Engineer: The target is a DUF2125 domain-containing protein from Paracoccus methylarcula: MPASPEMPFEPQSVKINVITLKAVGVDANVTGDLTIPQDAQQPVGIVEGDFTGINALLDKLVSMGLVPQDQLMGARMMLAMFAKPVEGNPDQLQTKLEFKEDGSIFANGQQVQ

The starting design is a 79-residue minibinder: MSEEEYEEILRELDRLMEEAVKSGSDEAYRRLFDRMSEVMAEVFKEGPGGDEELYMAFLRKFGIPMIYAFIYYIAKLQQ

Backbone model:
């Protein structure tokens, strides 16, 4: 890329002040502060999420026959890649996503891209 | 699934993402989210088969467009 990527310009910013979702037994709170540089195709910054009840919802869906038991393992594996349980609160998950300027992405300190 | 099948899914999701972001329409985002849900159900049902490393690599790669879809959709709702 040429030339003047660091020119003074109006950065496009995306603020996720607080997104609260309370549905189907799940409480989700998401905040974030992201900037999309003029010459980049992806955001840079941090998103933080706090989720209560996701694992309980998965268990309920399986017990109701809406989700096969064998699909539950895949869902839990994916959740573990991007979120971690809060100590002392086994049904509470937290994520901190860091979108770095070099295009790398970290979830709770572990690189996922 | 094979690596080629996983890659085709990711390319399809990229196309749906581009359409959703470009148009900004709720309908385009719904198509994207519906397809992501369908893919998730298929992949989780099938499991790793004989190649756990490939499966885990796909789950990680699939998570990225899912995260972007939510970020862009939330940004759209705040406009």
């Amino acid at each position: 890329m040429p030339a003047s990527p660091e020119m003074p310009f109006e950065p496009q910013s995306v603020k996720i002040n607080v997104i609260t979702l309370k549905a189907v037994g799940v409480d989700a709170n998401v905040t974030g502060d992201l900037t999309i540089p003029q010459d980049a195709q992806q955001p840079v910054g941090i998103v933080e999420g706090d989720f209560t009840g996701i694992n309980a919802l998965l268990d309920k869906l399986v017990s109701m026959g809406l989700v096969p038991q064998d699909q539950l393992m895949g869902a839990r594996m994916m959740l573990a890649m991007f979120a971690k349980p809060v100590e002392g609160n086994p049904d509470q998950l937290q994520t901190k996503l860091e979108f770095k300027e070099d295009g790398s992405i970290f979830a709770n300190g572990q690189q996922v891209q | 699934m094979s690596e080629e099948e996983y890659e085709e899914i990711l390319r399809e999701l990229d196309r749906l993402m581009e359409e959703a972001v470009k148009s900004g329409s709720d309908e385009a985002y719904r198509r994207l989210f519906d397809r992501m849900s369908e893919v998730m159900a298929e992949v989780f049902k099938e499991g790793p088969g004989g190649d756990e490393e490939l499966y885990m690599a796909f789950l990680r790669k699939f998570g990225i467009p899912m995260i972007y879809a939510f970020i862009y959709y939330i940004a759209k709702l705040q406009q």

Where do they meet?

Analyst: Binder helices 2 and 3 cover a methionine-rich helical patch, including target Met77, Met78 and Met81. Helix 3 continues across hydrophobic strand residues such as target Leu34, Leu97 and Phe99, beside a loop carrying target Gln41, Gln42 and Pro43. The structures, and every verdict on binding, are computed rather than measured.

Engineer: Each round mutates the best design so far, the incumbent. Is F44L with I71F and I74V a downgrade from the start?

Analyst: Yes, a large predicted downgrade. Binder Phe44, in helix 2, rests against target Gly74, Ala75 and Met78. In helix 3, Ile71 meets target Leu34 and Phe99, and Ile74 meets target Ile16 and Ile19. The replacements stay hydrophobic, so shape may matter, but the variant cannot be placed reliably.

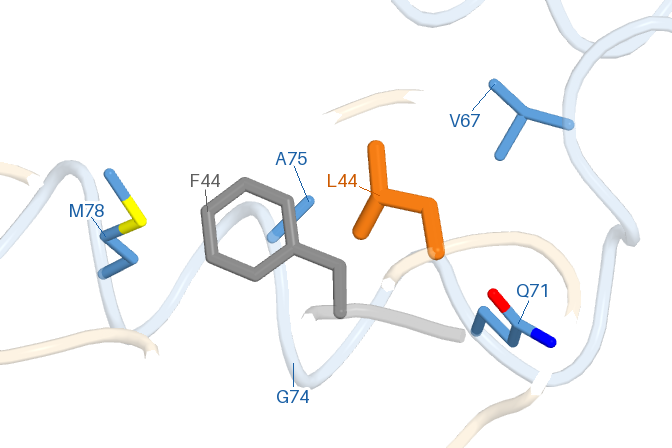
F44L near target Gly74, Ala75 and Met78, with the old side chain gray, the new orange and target residues blue. These views use one predicted model apiece and draw its polar contacts as dashes; the discussion ignores those that don't recur across predictions.

Engineer: Do F44I, R60Y and Q78N improve recognition?

Analyst: No, predicted recognition worsens sharply. Phe44 loses its ring, while helix 3 loses Arg60, which lies against target Val112, and Gln78, which hydrogen-bonds to the target Lys15 backbone. Asparagine may fall short, though the new contacts are uncertain.

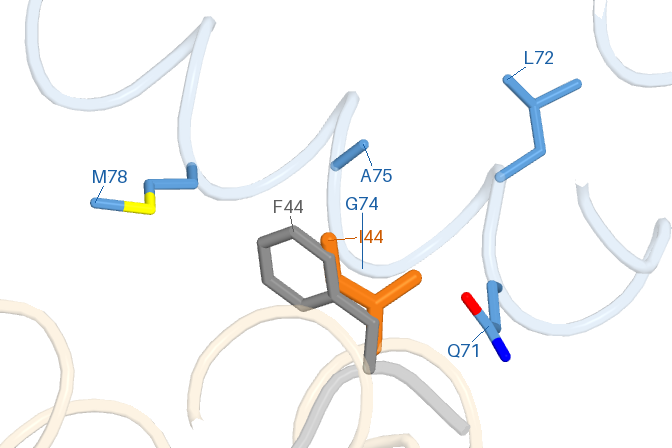
F44I laid onto the earlier pose, near target Gln71 and Met78.

Engineer: True or false: A41M with I64V would favor binding.

Analyst: False; it is predicted to disfavor binding strongly. Ala41 in helix 2 only grazes target Gln71, while Ile64 in helix 3 fits against target Ile105 and Gln113. Added bulk or lost packing could be responsible; no dependable pose emerges.

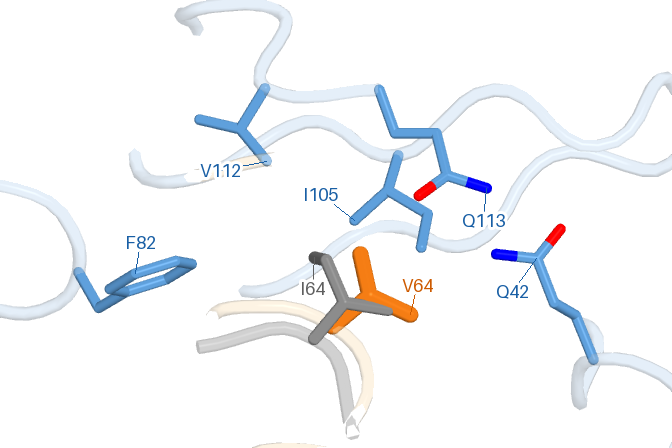
I64V near target Ile105, Val112 and Gln113.

Engineer: Does the A41N, K45E variant bind more tightly?

Analyst: No, far less tightly, as modelled. Both helix 2 positions adjoin target Gln71, which Lys45 leans against. The mutations add polarity and reverse a charge, but without a credible pose the cause stays open.

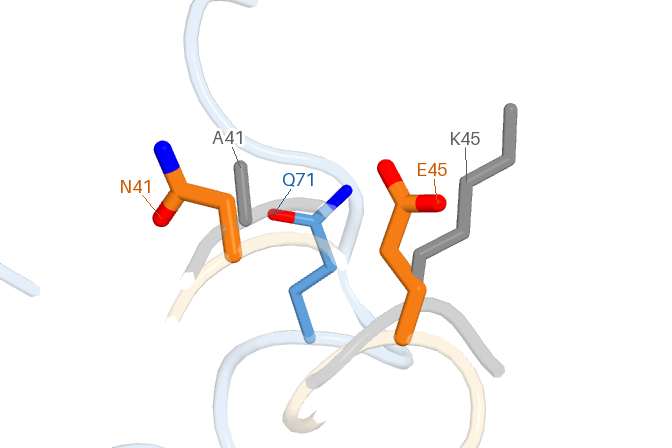
K45E and A41N laid onto the earlier pose, beside target Gln71.

Engineer: Should L59I with I71L count as a downgrade?

Analyst: Yes, a steep predicted one. Leu59 in helix 3 contacts target Met81, and Ile71 sits on the strands. Only side-chain branching changes, yet the placement becomes uncertain, suggesting a close fit at one or both sites.

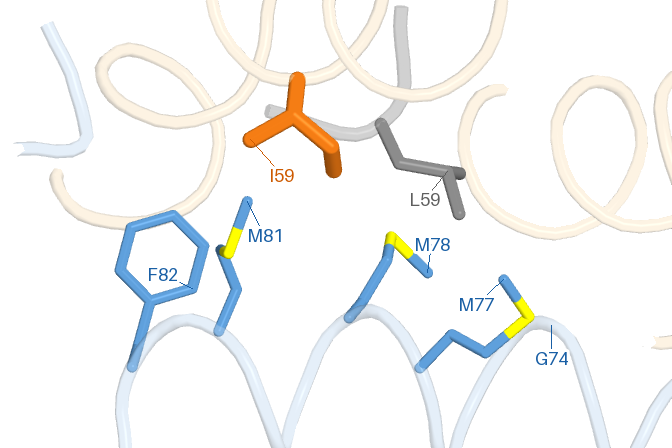
L59I near target Met77, Met78 and Met81.

Engineer: Do Y55F, I67K and Q78Y confer better recognition?

Analyst: No, computed recognition is much worse, with no trustworthy pose. In helix 3, Tyr55 touches target Met77, and Ile67 nestles among target Phe82, Leu97 and Phe99. Burying lysine there is plausibly costly, though the other mutations may contribute.

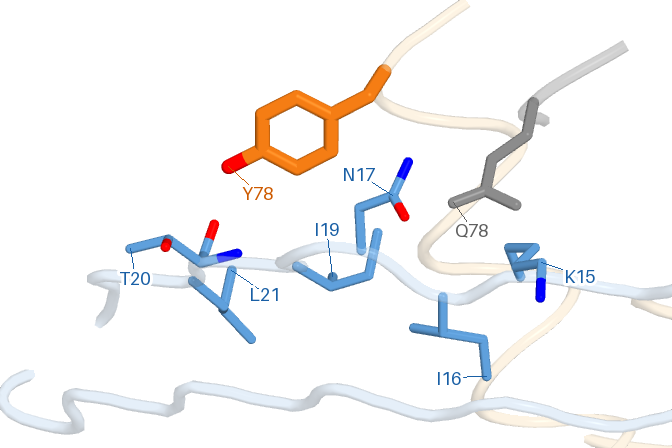
Q78Y laid onto the earlier pose, near target Lys15 and Ile16.

Engineer: True or false: K45V with Y72F would favor binding.

Analyst: True, by prediction, and this becomes the incumbent. Tyr72 in helix 3 hydrogen-bonds to the target Gln41 backbone; Phe72, lacking the hydroxyl, instead settles against target Ile36 and Pro43. Val45 only brushes target Gln71. Nonpolar packing may outweigh the lost bond, but neither mutation is tested alone.

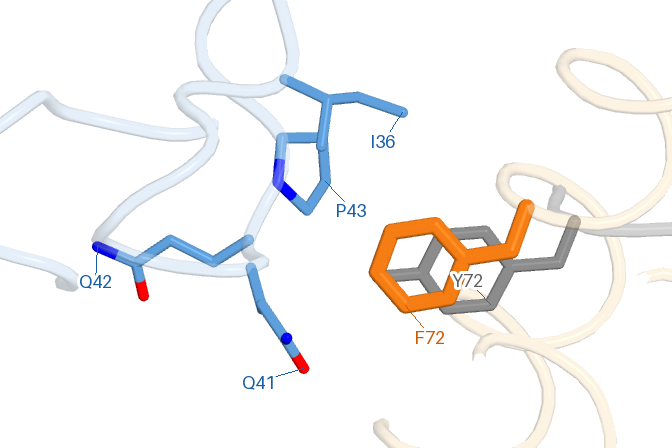
Y72F near target Ile36, Gln41 and Pro43.

Engineer: Do F44Y, E46R and F72L make it bind more tightly?

Analyst: No, predicted binding is far weaker. Phe44 gains a hydroxyl beside a largely nonpolar patch, and Phe72 loses the ring that meets target Ile36. Glu46 in helix 2 has no lasting contact. The variant's placement is too uncertain to separate these effects.

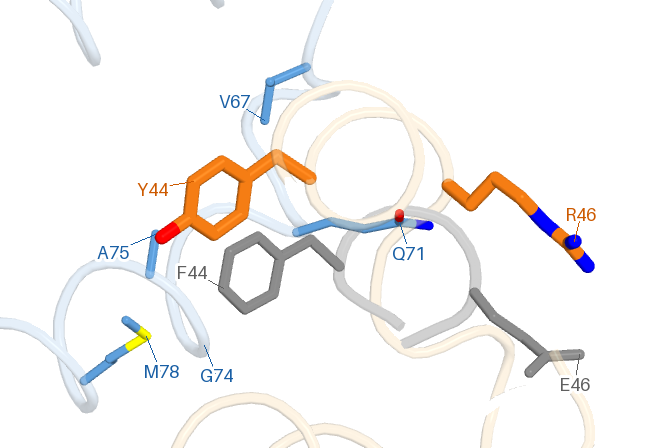
F44Y and E46R, with target Gly74, Ala75 and Met78.

Engineer: Is L54A with Y68N a downgrade?

Analyst: No, a large predicted upgrade, and both helix 3 mutations carry forward. Tyr68 lies against target Gln42, Pro43, Phe99 and Ile105; the smaller Asn68 contacts target Gln42 and hydrogen-bonds to it. Binder Met17 and the Glu18 backbone now reach target Gln41, and Phe72 reaches target Gln42. A compact amide may let this loop sit closer. Position 54 stays off the interface, but its contribution cannot be excluded.

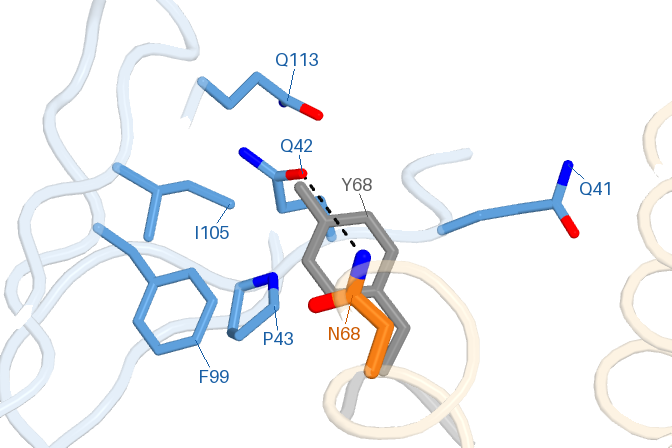
Y68N near target Gln42, Pro43 and Phe99.

Engineer: Do R30E and M66Y improve recognition?

Analyst: No, modelled recognition worsens. Met66 in helix 3 skims target Met78, whereas Tyr66 finds no stable partner. Position 30 in helix 2 has none either way. Despite gains elsewhere, Ile64 loses target Phe82 and Ile74 loses target Ile16, which may explain the decline.

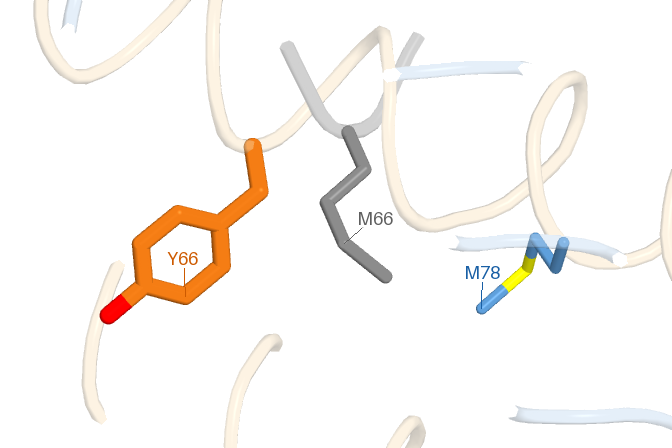
M66Y beside target Met78.

Engineer: True or false: N68T with F72W would favor binding.

Analyst: False; expected binding falls greatly, and the pose is unresolved. Threonine replaces the amide at target Gln42, while tryptophan may crowd the space Phe72 fills between target Ile36 and the loop.

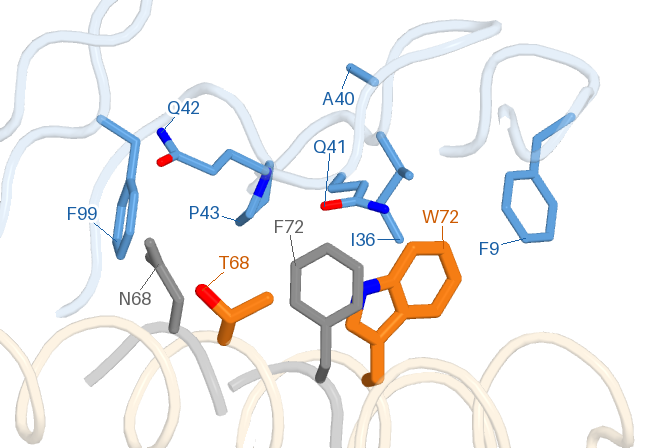
F72W and N68T near target Ile36, Ala40 and Gln42.

Engineer: Does the F44V, Q78Y variant bind more tightly?

Analyst: No, far less tightly in the prediction. Valine probably cannot cover target Gly74 and Ala75 as a ring does. Gln78 here only grazes the strand around target Lys15, and where tyrosine would sit is unclear without a reliable pose.

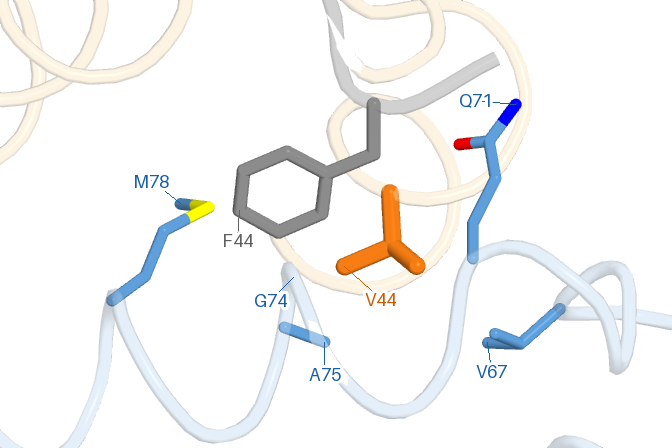
F44V near target Gln71, Gly74 and Ala75.

Engineer: Should we consider R60K with I71M a downgrade?

Analyst: Yes, a large computed one, with no convincing placement. Arg60 spans target Met81 and Val112, and Ile71 fits among target Leu34, Pro43 and Phe99. Preserving charge and hydrophobicity apparently does not suffice.

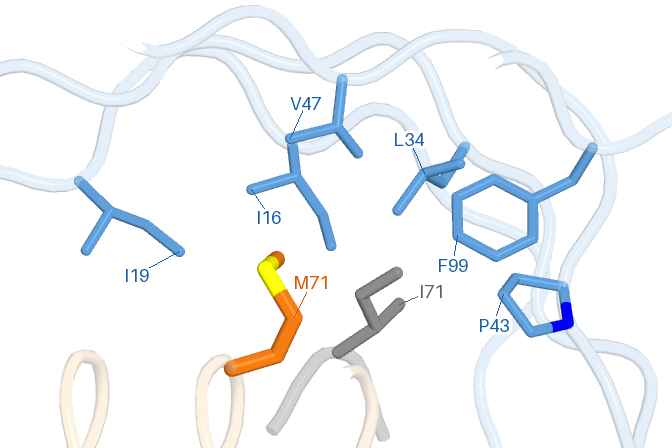
I71M near target Leu34, Pro43 and Phe99.

Engineer: Do D14K, F62L and I67Q improve recognition?

Analyst: No, predicted recognition deteriorates badly. Asp14 in helix 1 hydrogen-bonds to target Gln41, Phe62 in helix 3 covers target Met78, and Ile67 meets target Phe82 and Leu97. A polar side chain again seems ill-suited to position 67, but the new contacts are unknown.

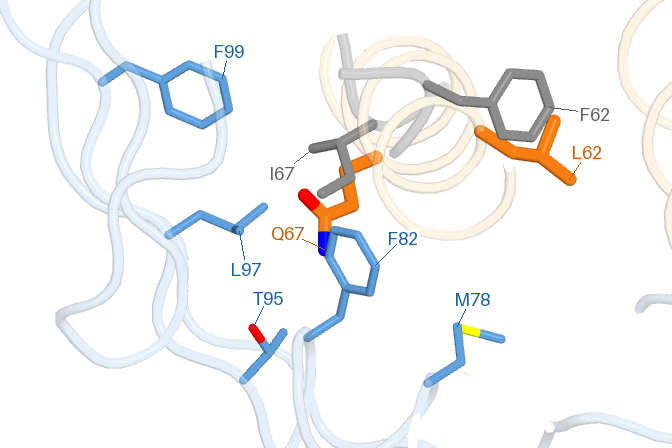
I67Q and F62L near target Met78, Phe82 and Leu97.

Engineer: True or false: D14P, V45A and L59Y would favor binding.

Analyst: False; they strongly disfavor modelled binding. The binder shifts, and Tyr59 meets target Phe82 and Val112 instead of Met81. Ala45 loses target Gln71, while binder positions 14, 17 and 18 all release target Gln41. Proline may disturb helix 1, or the larger ring may force the move.

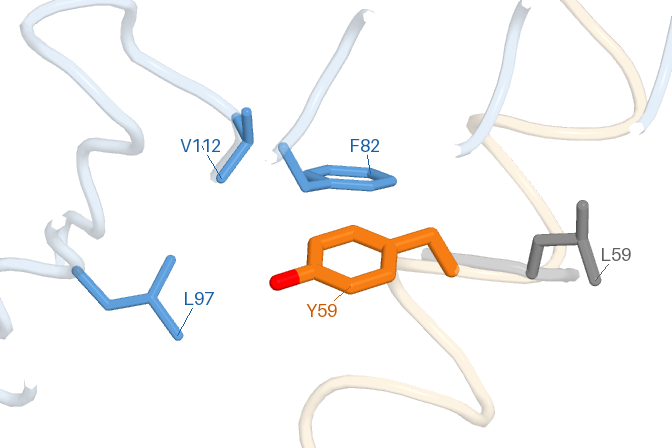
L59Y near target Phe82 and Val112, with the old binder laid onto the new pose.

Engineer: Do L59M, R60F and F62W give tighter binding?

Analyst: No, much weaker predicted binding. Phe60 keeps arginine's partners, but Met59 trades target Met81 for Met78, which Trp62 no longer holds. Asn68 also loses its hydrogen bond to target Gln42, so the disruption seems to reach the loop.

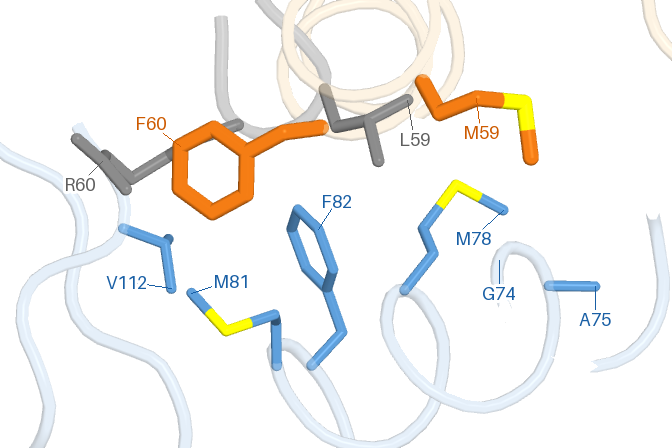
R60F and L59M near target Met78, Met81 and Val112.

Engineer: Is the A41E, E42K, P65K variant a downgrade?

Analyst: No, a predicted upgrade, and the new incumbent. Glu41 just brushes target Gln71; positions 42 and 65 have no persistent contact before or after. Ile64 gains target Val112, and Met66 settles onto target Met78, although Glu18 loses its backbone hydrogen bond. Removing proline may steady helix 3, but the contacts do not single out a cause.

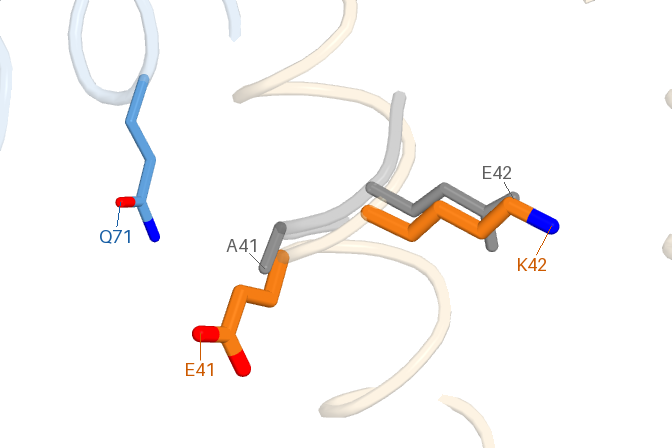
A41E and E42K, with target Gln71.

Engineer: Do L59P, R60Y and A75V improve recognition?

Analyst: No, computed recognition drops sharply. Val75 in helix 3 keeps target Val14 and adds Ile36, while Tyr60 swaps target Val112 for Met81. However, Pro59 hardly reaches the methionine patch, and binder Phe44 and Met56 lose contacts, possibly because proline distorts the helix.

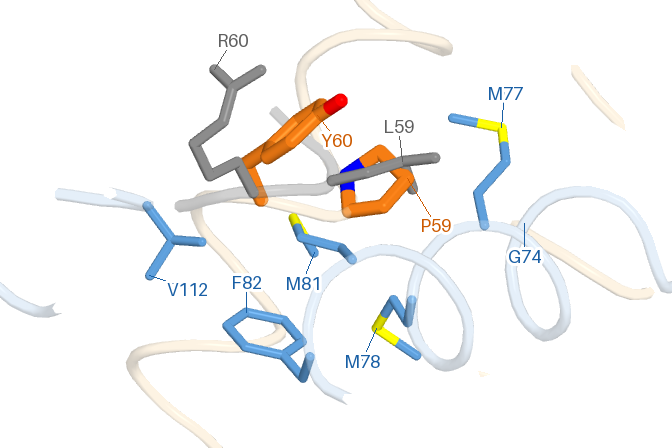
L59P and R60Y near target Met78, Met81 and Val112.

Engineer: True or false: R60M with N68S would favor binding.

Analyst: False; it is expected to disfavor binding. Met60 adds target Met81 and Phe82, but Ser68 touches target Gln42 without asparagine's hydrogen bond. Serine may be too short, and the extra packing apparently does not compensate.

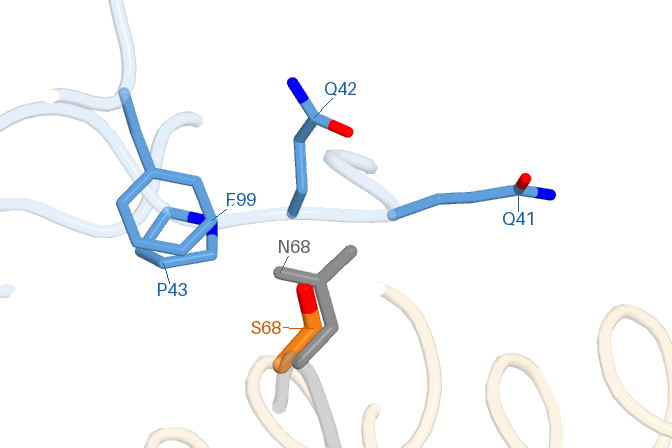
N68S near target Gln41, Gln42 and Pro43.

Engineer: Which design is best overall?

Analyst: The one carrying A41E, E42K, K45V, L54A, P65K, Y68N and Y72F. It is predicted to bind far better than the start, with a confidently modelled interface: MSEEEYEEILRELDRLMEEAVKSGSDEAYRRLFDRMSEVMEKVFVEGPGGDEEAYMAFLRKFGIKMINAFIFYIAKLQQ

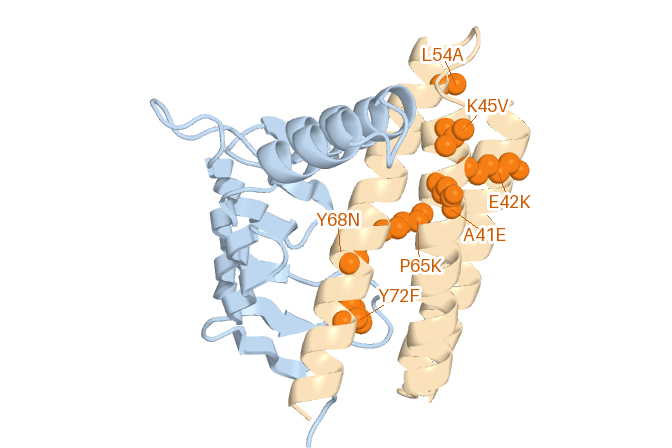
The final complex, with the target pale blue, the binder pale orange and side chains differing from the start as orange spheres.

Engineer: What does this target want from a binder?

Analyst: The predictions favor a closely fitted hydrophobic face. Binder Phe44, Met56, Leu59, Phe62 and Met66 cover the target's helical patch, while Ile64, Ile67, Ile71, Ile74 and Ala75 follow its strands. At the loop, they favor phenylalanine at binder position 72 and a small amide at 68 that hydrogen-bonds to target Gln42.

They disfavor variants that replace Phe44, Leu59, Arg60 or Ile71, make position 67 polar, enlarge Phe62 or Phe72 to tryptophan, or add helical prolines. Because the mutations come in combinations, each of these preferences is an inference.